Tuning a nanobody against a Zobellia arsenate reductase family protein

The target was an arsenate reductase family protein from Zobellia: MPELATSEYEIILYYNPSRASAEKTLAYAIGEGLPVRDVDILKNIFTGTQLEELAERLSVTLEGLVNKEHPDFPSQFNDANLSDNDWIKLLRKSPKYIKEPIAIRGHKSIFVETPSDLSRL

The starting binder was this nanobody, numbered sequentially rather than by an antibody scheme: QVQLVEYGGGSVQAGGYLRLSCVASGSISSIEVFGWYRQAPGKERELVASILGEDITVYADSVKGRFTISRDNAKNTVYLQMNSLKPEDTAVYYCAAQREGSSEPDYWGQGTQVTVSS

Predicted structure:
Amino acid sequence: MPELATSEYEIILYYNPSRASAEKTLAYAIGEGLPVRDVDILKNIFTGTQLEELAERLSVTLEGLVNKEHPDFPSQFNDANLSDNDWIKLLRKSPKYIKEPIAIRGHKSIFVETPSDLSRL
Amino acid sequence: QVQLVEYGGGSVQAGGYLRLSCVASGSISSIEVFGWYRQAPGKERELVASILGEDITVYADSVKGRFTISRDNAKNTVYLQMNSLKPEDTAVYYCAAQREGSSEPDYWGQGTQVTVSS
Repeated sequence: MPELATSEYEIILYYNPSRASAEKTLAYAIGEGLPVRDVDILKNIFTGTQLEELAERLSVTLEGLVNKEHPDFPSQFNDANLSDNDWIKLLRKSPKYIKEPIAIRGHKSIFVETPSDLSRL
Repeated sequence: QVQLVEYGGGSVQAGGYLRLSCVASGSISSIEVFGWYRQAPGKERELVASILGEDITVYADSVKGRFTISRDNAKNTVYLQMNSLKPEDTAVYYCAAQREGSSEPDYWGQGTQVTVSS
């Protein structure tokens, strides 16, 4: 069973490096001296099992991992009632639609909505 | 550029069936989403069905269980199987294609008329 990497010490930050939110989050971590290990989600594609683990950790459905507000997200699928497997296929094919950043430390997992959220880990 | 050509429209009685085909040509390697839309006289064009990749599909509520979108990548063709047709399905049906990274269709076919008589 492939598992997400975790650390009781380091914050594992899953991010899309082309998004401004990721840059602000990393800058906050550096400025605060937080121990962060960043993972580019476009180069490190989650497996289906890892996506299921993410959803469980974040207390959302697989659909809840999808950033439907992404400007490139195909609008026909905004209200689609897809199966979990279909959401997994979509996110593995197009990881840019994953809600990010996601931060994990030990058993705590959060969506990073503002950079200061990292201080809660 | 991408060209889309629809085939298979026509007139049928209510309860009948038709299969529409959309043949795509040109720079199609970047196309991620294909769809079928329809427009009845005096109405806005509406989504009928879309397919993302090879098998991720969505349907308008009005056609669920009756229509099926599918794709044959070897032939660069998208199909719409329309069963249990109703007079309200009467419309011009358009094929549309959408590049990866676009939220809306980029390319449209010329349309094919489907007429369902009671």

All structures and binding outcomes here are computational predictions, and none has been measured.

The first variant was Gln98Pro + Ser103Thr, both in the binder's CDR3. Gln98 had hydrogen-bonded to the target's Gln76, and Ser103 had made backbone hydrogen bonds with the target's Ser75. Predicted affinity fell sharply against the starting design, which served as the reference. No reliable bound structure emerged. Proline cannot donate a hydrogen bond and may have distorted the loop, but the two swaps could not be judged separately.

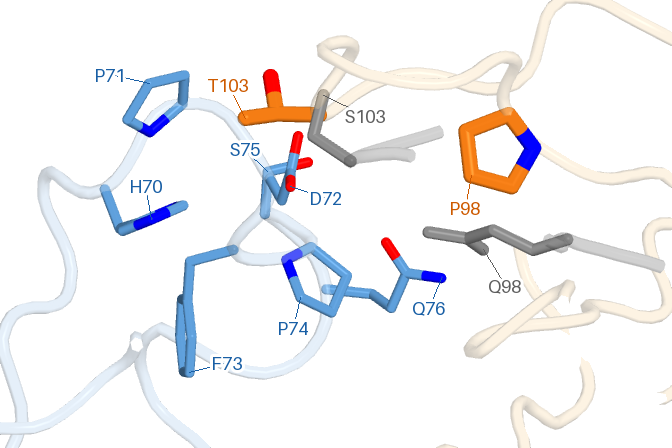
Gln98Pro + Ser103Thr near target Pro74, Ser75 and Gln76, with old side chains in gray, new ones in orange and target residues in blue. Dashes in these pictures mark polar contacts in a single prediction; the text goes by what most predictions agree on, which may be fewer bonds.

Gln98Arg changed the binder's link to target Gln76 on its own. It was expected to reduce affinity greatly, and the model could not place the nanobody with confidence. Arginine can donate hydrogen bonds, but it was probably too long or too charged for this spot.

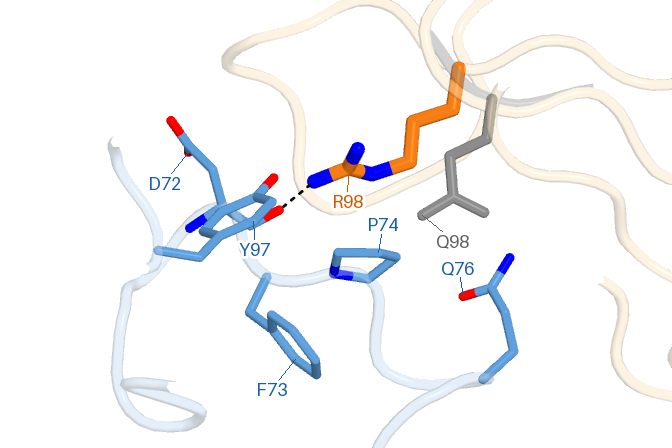
Gln98Arg with target Pro74, Gln76 and Tyr97.

Ile56Glu + Ser103Thr combined a CDR2 swap with one at the backbone link to target Ser75. Ile56 had rested against the target's Phe77, Leu82, Lys89 and Leu90. Predicted affinity decreased steeply, leaving no dependable pose. Pushing a carboxylate into that largely oily patch, near target Asp86, would plausibly be costly, although Ser103Thr may have contributed.

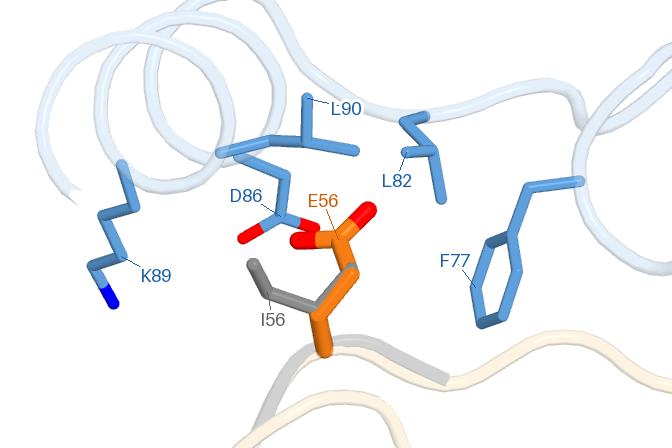
Ile56Glu laid onto the reference pose, among target Phe77, Leu82, Asp86, Lys89 and Leu90.

Next came Val58Gly + Ser103Ile. Val58, in CDR2, had covered the target's Phe77 and Ala80, while Ser103 held the target's Ser75. The result was a large drop in predicted affinity and an uncertain binding mode. Glycine offers no side chain for packing, and a branched isoleucine could have disturbed the CDR3 backbone. Either might have been responsible.

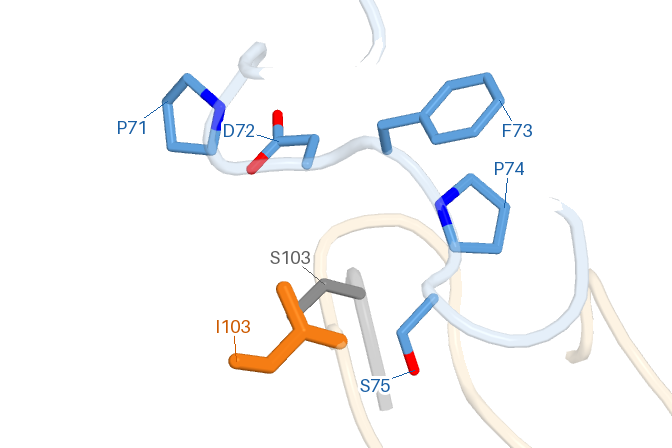
Ser103Ile beside target Pro74 and Ser75.

In Val33Phe + Ser50Ala, the CDR1 valine had touched target Pro74, and the CDR2 serine had sat against target Gln76 and Phe77. The pair was expected to reduce affinity severely, and no convincing complex was found. The added ring may have crowded the interface, or the serine hydroxyl may have been missed.

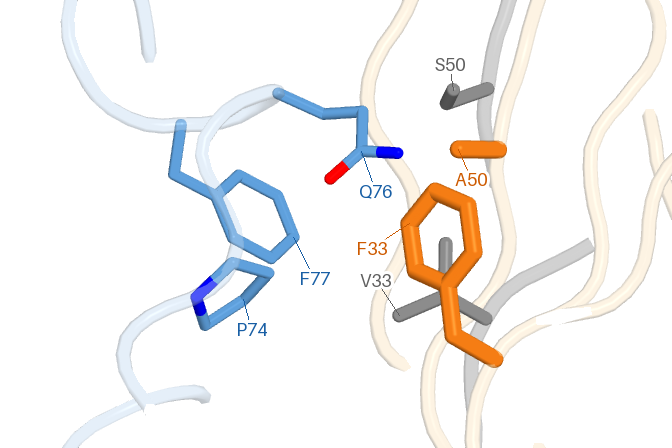
Val33Phe + Ser50Ala with target Pro74, Gln76 and Phe77.

Leu52Tyr replaced a CDR2 leucine that had contacted only the target's Phe77. Predicted affinity increased, and this variant became the reference. The tyrosine kept Phe77, reached the target's Pro74, Leu90 and Lys93, and hydrogen-bonded to its Ser94. The ring apparently filled space that leucine had left open, while the hydroxyl found a polar partner at the edge.

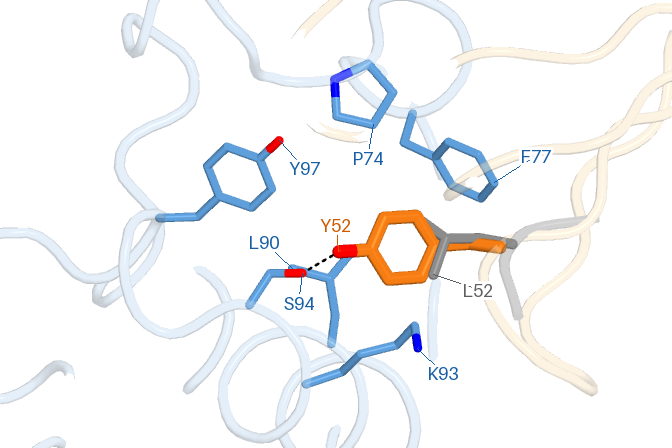
Leu52Tyr among target Pro74, Phe77, Leu90, Lys93, Ser94 and Tyr97.

Ile51Thr altered the neighboring CDR2 residue, which had only grazed target Phe77. Predicted affinity went down. Threonine made the same faint contact, but a hydrogen bond between binder Glu32 and target Tyr97 disappeared. Position 51 usually points into a nanobody's core, so a more polar side chain may have loosened the support for the binding loops.

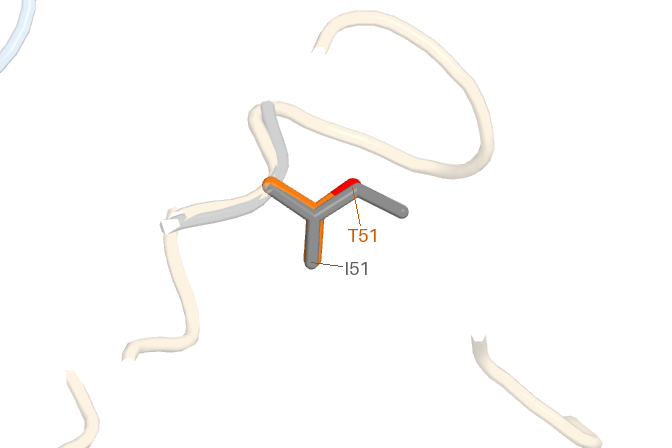
Ile51Thr, with no target residue close enough to be drawn.

Ile51Asn put an amide at that same position on the fringe of target Phe77. It was expected to reduce affinity substantially. Asparagine had no consistent contact with the target. Binder Tyr52 gained packing with target Tyr97, but the framework's Tyr37 lost its hydrogen bond to target Gln76, and binder Ile56 slipped off target Asp86. Such scattered changes again suggested a structural role for the isoleucine.

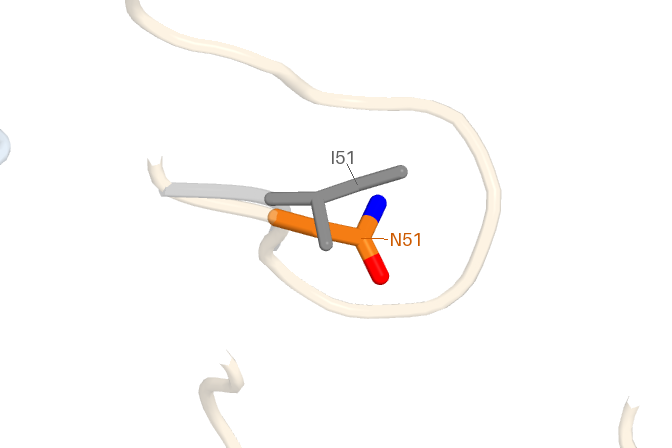
Ile51Asn, with no target residue within drawing range.

Ile51Lys + Ile56Val changed both CDR2 isoleucines, one marginal to the interface and the other lying across target Phe77, Leu82, Asp86, Lys89 and Leu90. Predicted affinity decreased. Lysine only brushed Phe77, and the shorter valine no longer reached Lys89 or Leu90. Binder Tyr52 and Asp55 gained some packing, but framework residues Tyr37 and Leu47 both let go of target Gln76. Reduced coverage and a disturbed CDR2 were both plausible causes.

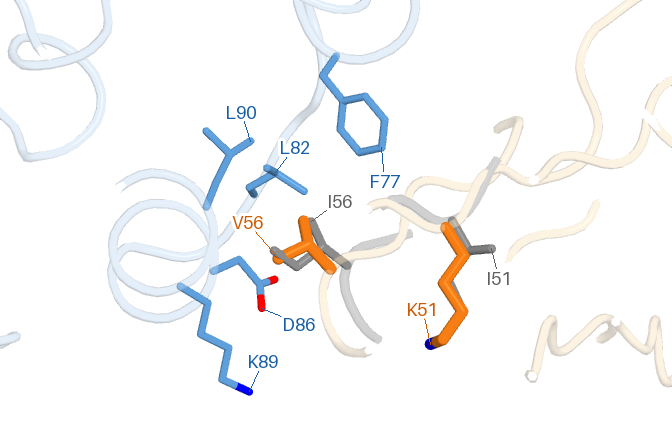
Ile51Lys + Ile56Val with target Phe77, Leu82, Asp86, Lys89 and Leu90.

Tyr52Ile + Glu104Gln replaced the ring spanning target Pro74 to Ser94, along with a CDR3 glutamate that had hydrogen-bonded to target Ser75. A steep fall in predicted affinity followed. Isoleucine retained only the target's Phe77 and Lys93, and glutamine scarcely met Ser75. With hydrogen bonds gone at both positions and less surface covered, the loss may well have been shared.

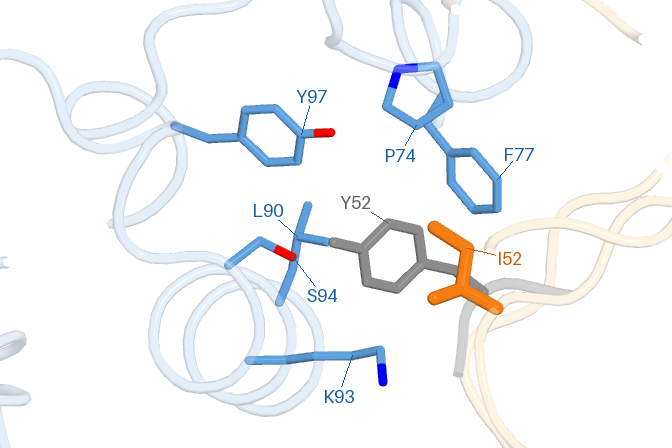
Tyr52Ile with target Pro74, Phe77, Leu90, Lys93 and Ser94.

Tyr52His put a different aromatic ring where tyrosine had packed against target Phe77 and Leu90 and bonded to Ser94. Predicted affinity decreased greatly, with no trustworthy pose to inspect. Histidine is shorter and more polar, so it probably suited the hydrophobic surface poorly and fell short of the serine.

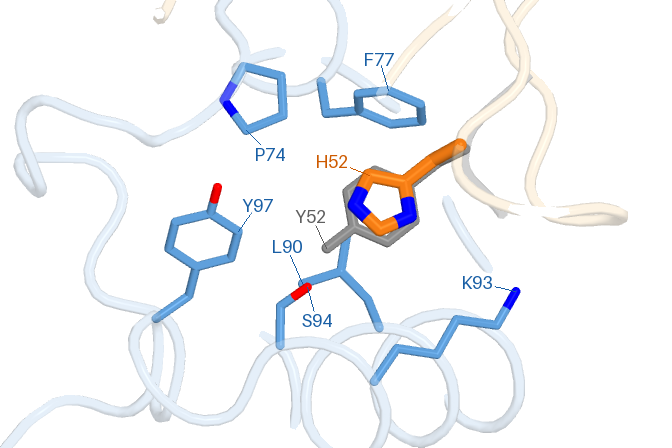
Tyr52His with target Phe77, Leu90, Ser94 and Tyr97.

Glu32Arg + Tyr52Leu reversed the charge of the CDR1 residue bonded to target Tyr97, and restored leucine where tyrosine had bridged target Pro74, Phe77 and Ser94. The combination was expected to reduce affinity. Arginine kept the Tyr97 bond and added one to the backbone of target Asp72, but sat near the like charge of target Lys96. Leucine touched only the target's Phe77 and Leu90. Since leucine had already fared worse than tyrosine here, the arginine's own effect remained unclear.

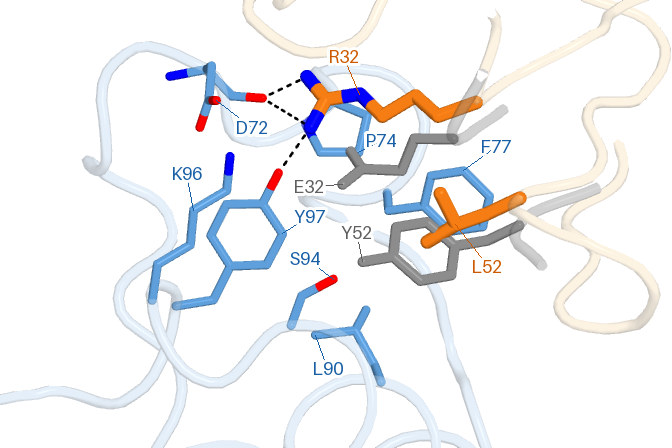
Glu32Arg + Tyr52Leu with target Asp72, Phe77, Leu90, Lys96 and Tyr97.

Val33Tyr + Tyr52Trp enlarged two binder residues that had both contacted target Pro74 and Phe77. Predicted affinity declined. Both new rings kept those contacts, and tryptophan reached target Tyr97, but it lost Lys93 and the bond to Ser94. Elsewhere, binder Glu32 traded Tyr97 for a salt bridge with Lys93, and the hydrogen bond to target Gln76 passed from binder Tyr37 to Ser50. The extra bulk seemed to shift the interface without improving its fit.

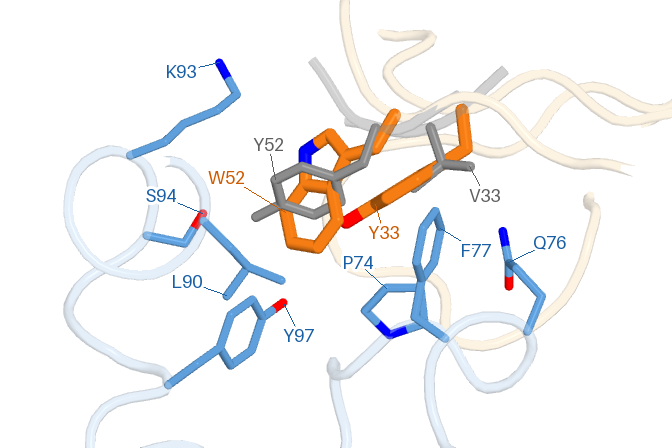
Val33Tyr + Tyr52Trp with target Pro74, Phe77, Leu90, Lys93, Ser94 and Tyr97.

Asp55Tyr exchanged a CDR2 aspartate that had formed a salt bridge with target Lys89. This swap was expected to reduce affinity. The tyrosine made only glancing contact with the lysine, so the charge pair was apparently given up for little in return.

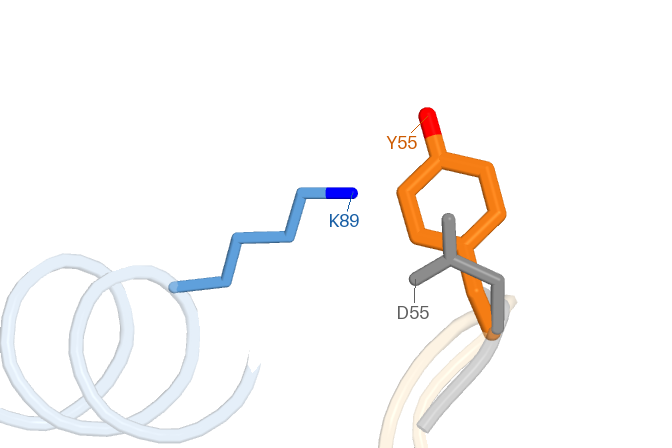
Asp55Tyr beside target Lys89.

Ser50Ile placed a larger, hydrophobic residue where the binder's serine had met target Gln76 and Phe77. Predicted affinity dropped a long way. Isoleucine still touched both, but binder Val33 came away from Phe77, and binder Ile56 from target Asp86. The bigger side chain may have acted as a wedge, holding its neighbors off the surface.

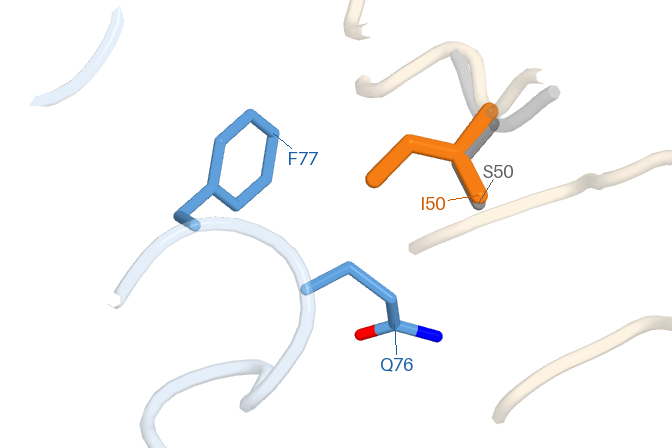
Ser50Ile against target Gln76 and Phe77.

Ser50His tried a polar ring at the same site facing target Gln76 and Phe77. It was expected to reduce affinity heavily, and the model settled on no clear binding mode. As oily and polar replacements had both fared badly, lack of room was the simplest explanation.

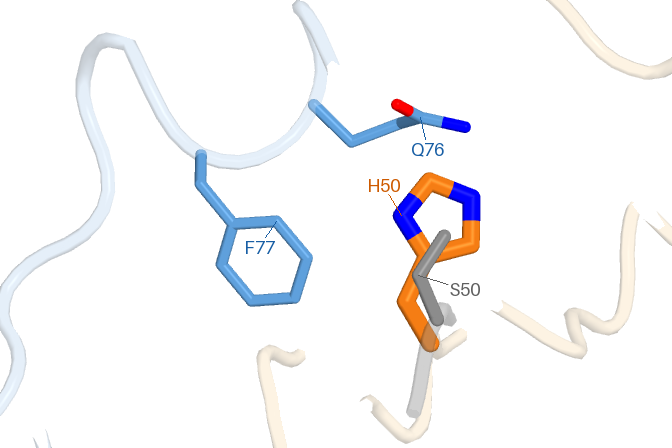
Ser50His against target Gln76 and Phe77.

Gln98Thr shortened the CDR3 residue hydrogen-bonded to target Gln76. Predicted affinity rose, and the swap was carried forward with Leu52Tyr as the new reference. Threonine preserved the bond, while binder Glu32 and Tyr52 both gained packing against target Tyr97. A compact polar residue may have let the loops settle closer, offering a hydrogen bond that proline could not, without the bulk of arginine.

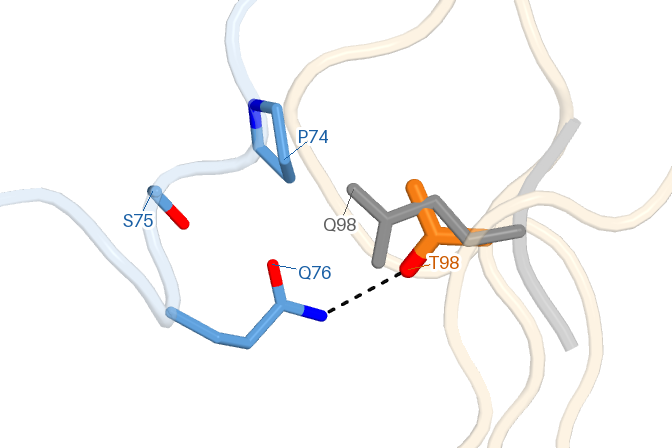
Gln98Thr near target Pro74, Ser75 and Gln76.

Thr57Ala + Gly101Ser involved two peripheral binder residues. Thr57 in CDR2 had skimmed target Phe77 and Leu82, and Gly101 in CDR3 had skimmed target Asp72 and Lys96. The pair was expected to enhance affinity, and both swaps joined the reference. The new residues only brushed Leu82 and Asp72, respectively, but binder Glu100 gained a backbone hydrogen bond to Lys96. Replacing glycine may have steadied CDR3, though neither swap was tried alone.

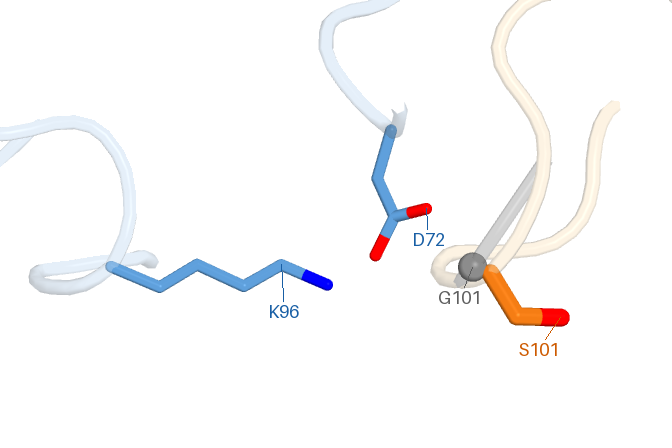
Gly101Ser with target Asp72 and Lys96.

Pro105Ala changed a CDR3 proline in slight contact with target Gln76. Predicted affinity stayed about the same, and the reference was kept. Alanine touched Gln76 just as lightly, suggesting that the proline ring contributed little.

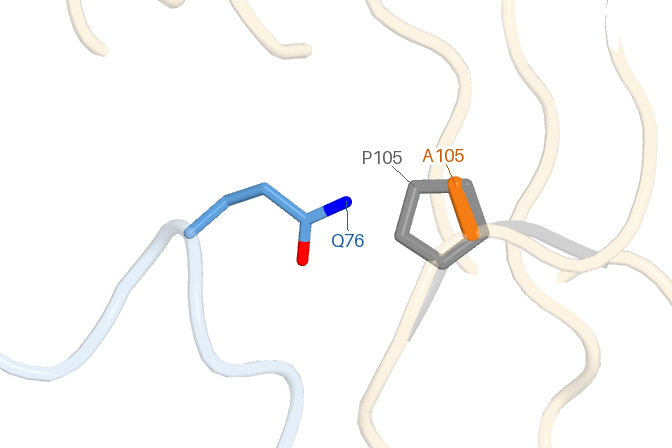
Pro105Ala near target Gln76.

The best design overall carried Leu52Tyr + Thr57Ala + Gln98Thr + Gly101Ser. Its interface was modelled with confidence, and its predicted affinity was far above that of the starting nanobody.

Its sequence was: QVQLVEYGGGSVQAGGYLRLSCVASGSISSIEVFGWYRQAPGKERELVASIYGEDIAVYADSVKGRFTISRDNAKNTVYLQMNSLKPEDTAVYYCAATRESSSEPDYWGQGTQVTVSS

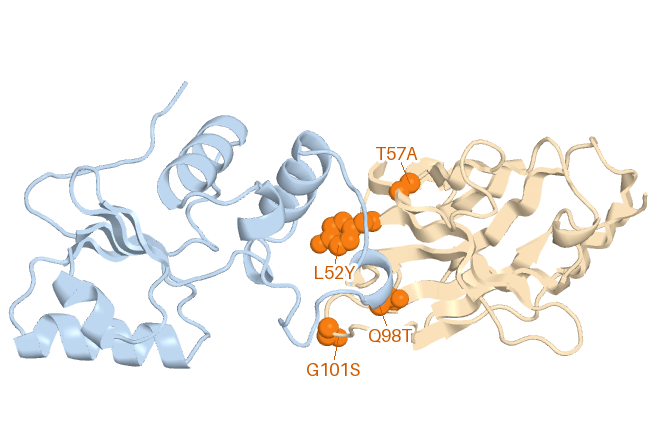
The final complex, with the target in pale blue, the binder in pale orange and side chains that differ from the start as orange spheres.

For this target, the predictions favored hydrophobic cover over Phe77 and its neighbors Pro74, Ala80, Leu82 and Leu90, supplied by binder Val33, Tyr52, Ile56 and Val58. Tyrosine was the best residue tried at 52, combining a broad ring with a hydrogen bond to target Ser94. Around that patch, they favored well-placed polar partners on the binder: Thr98 and Tyr37 for target Gln76, the Ser103 backbone and Glu104 for Ser75, Asp55 for Lys89, Glu32 for Tyr97 and the Glu100 backbone for Lys96. Ala57 and Ser101 were favored as a pair, and position 105 tolerated alanine.

The predictions argued against bulk at binder position 50, polar replacements for Ile51, arginine at 98, histidine at 52 and loss of the acid at 55. Large rings at 33, proline at 98, a shorter or charged residue at 56, glycine at 58, branched residues at 103 and glutamine at 104 also appeared in variants with lower predicted affinity, but only alongside other swaps, so those warnings are less certain.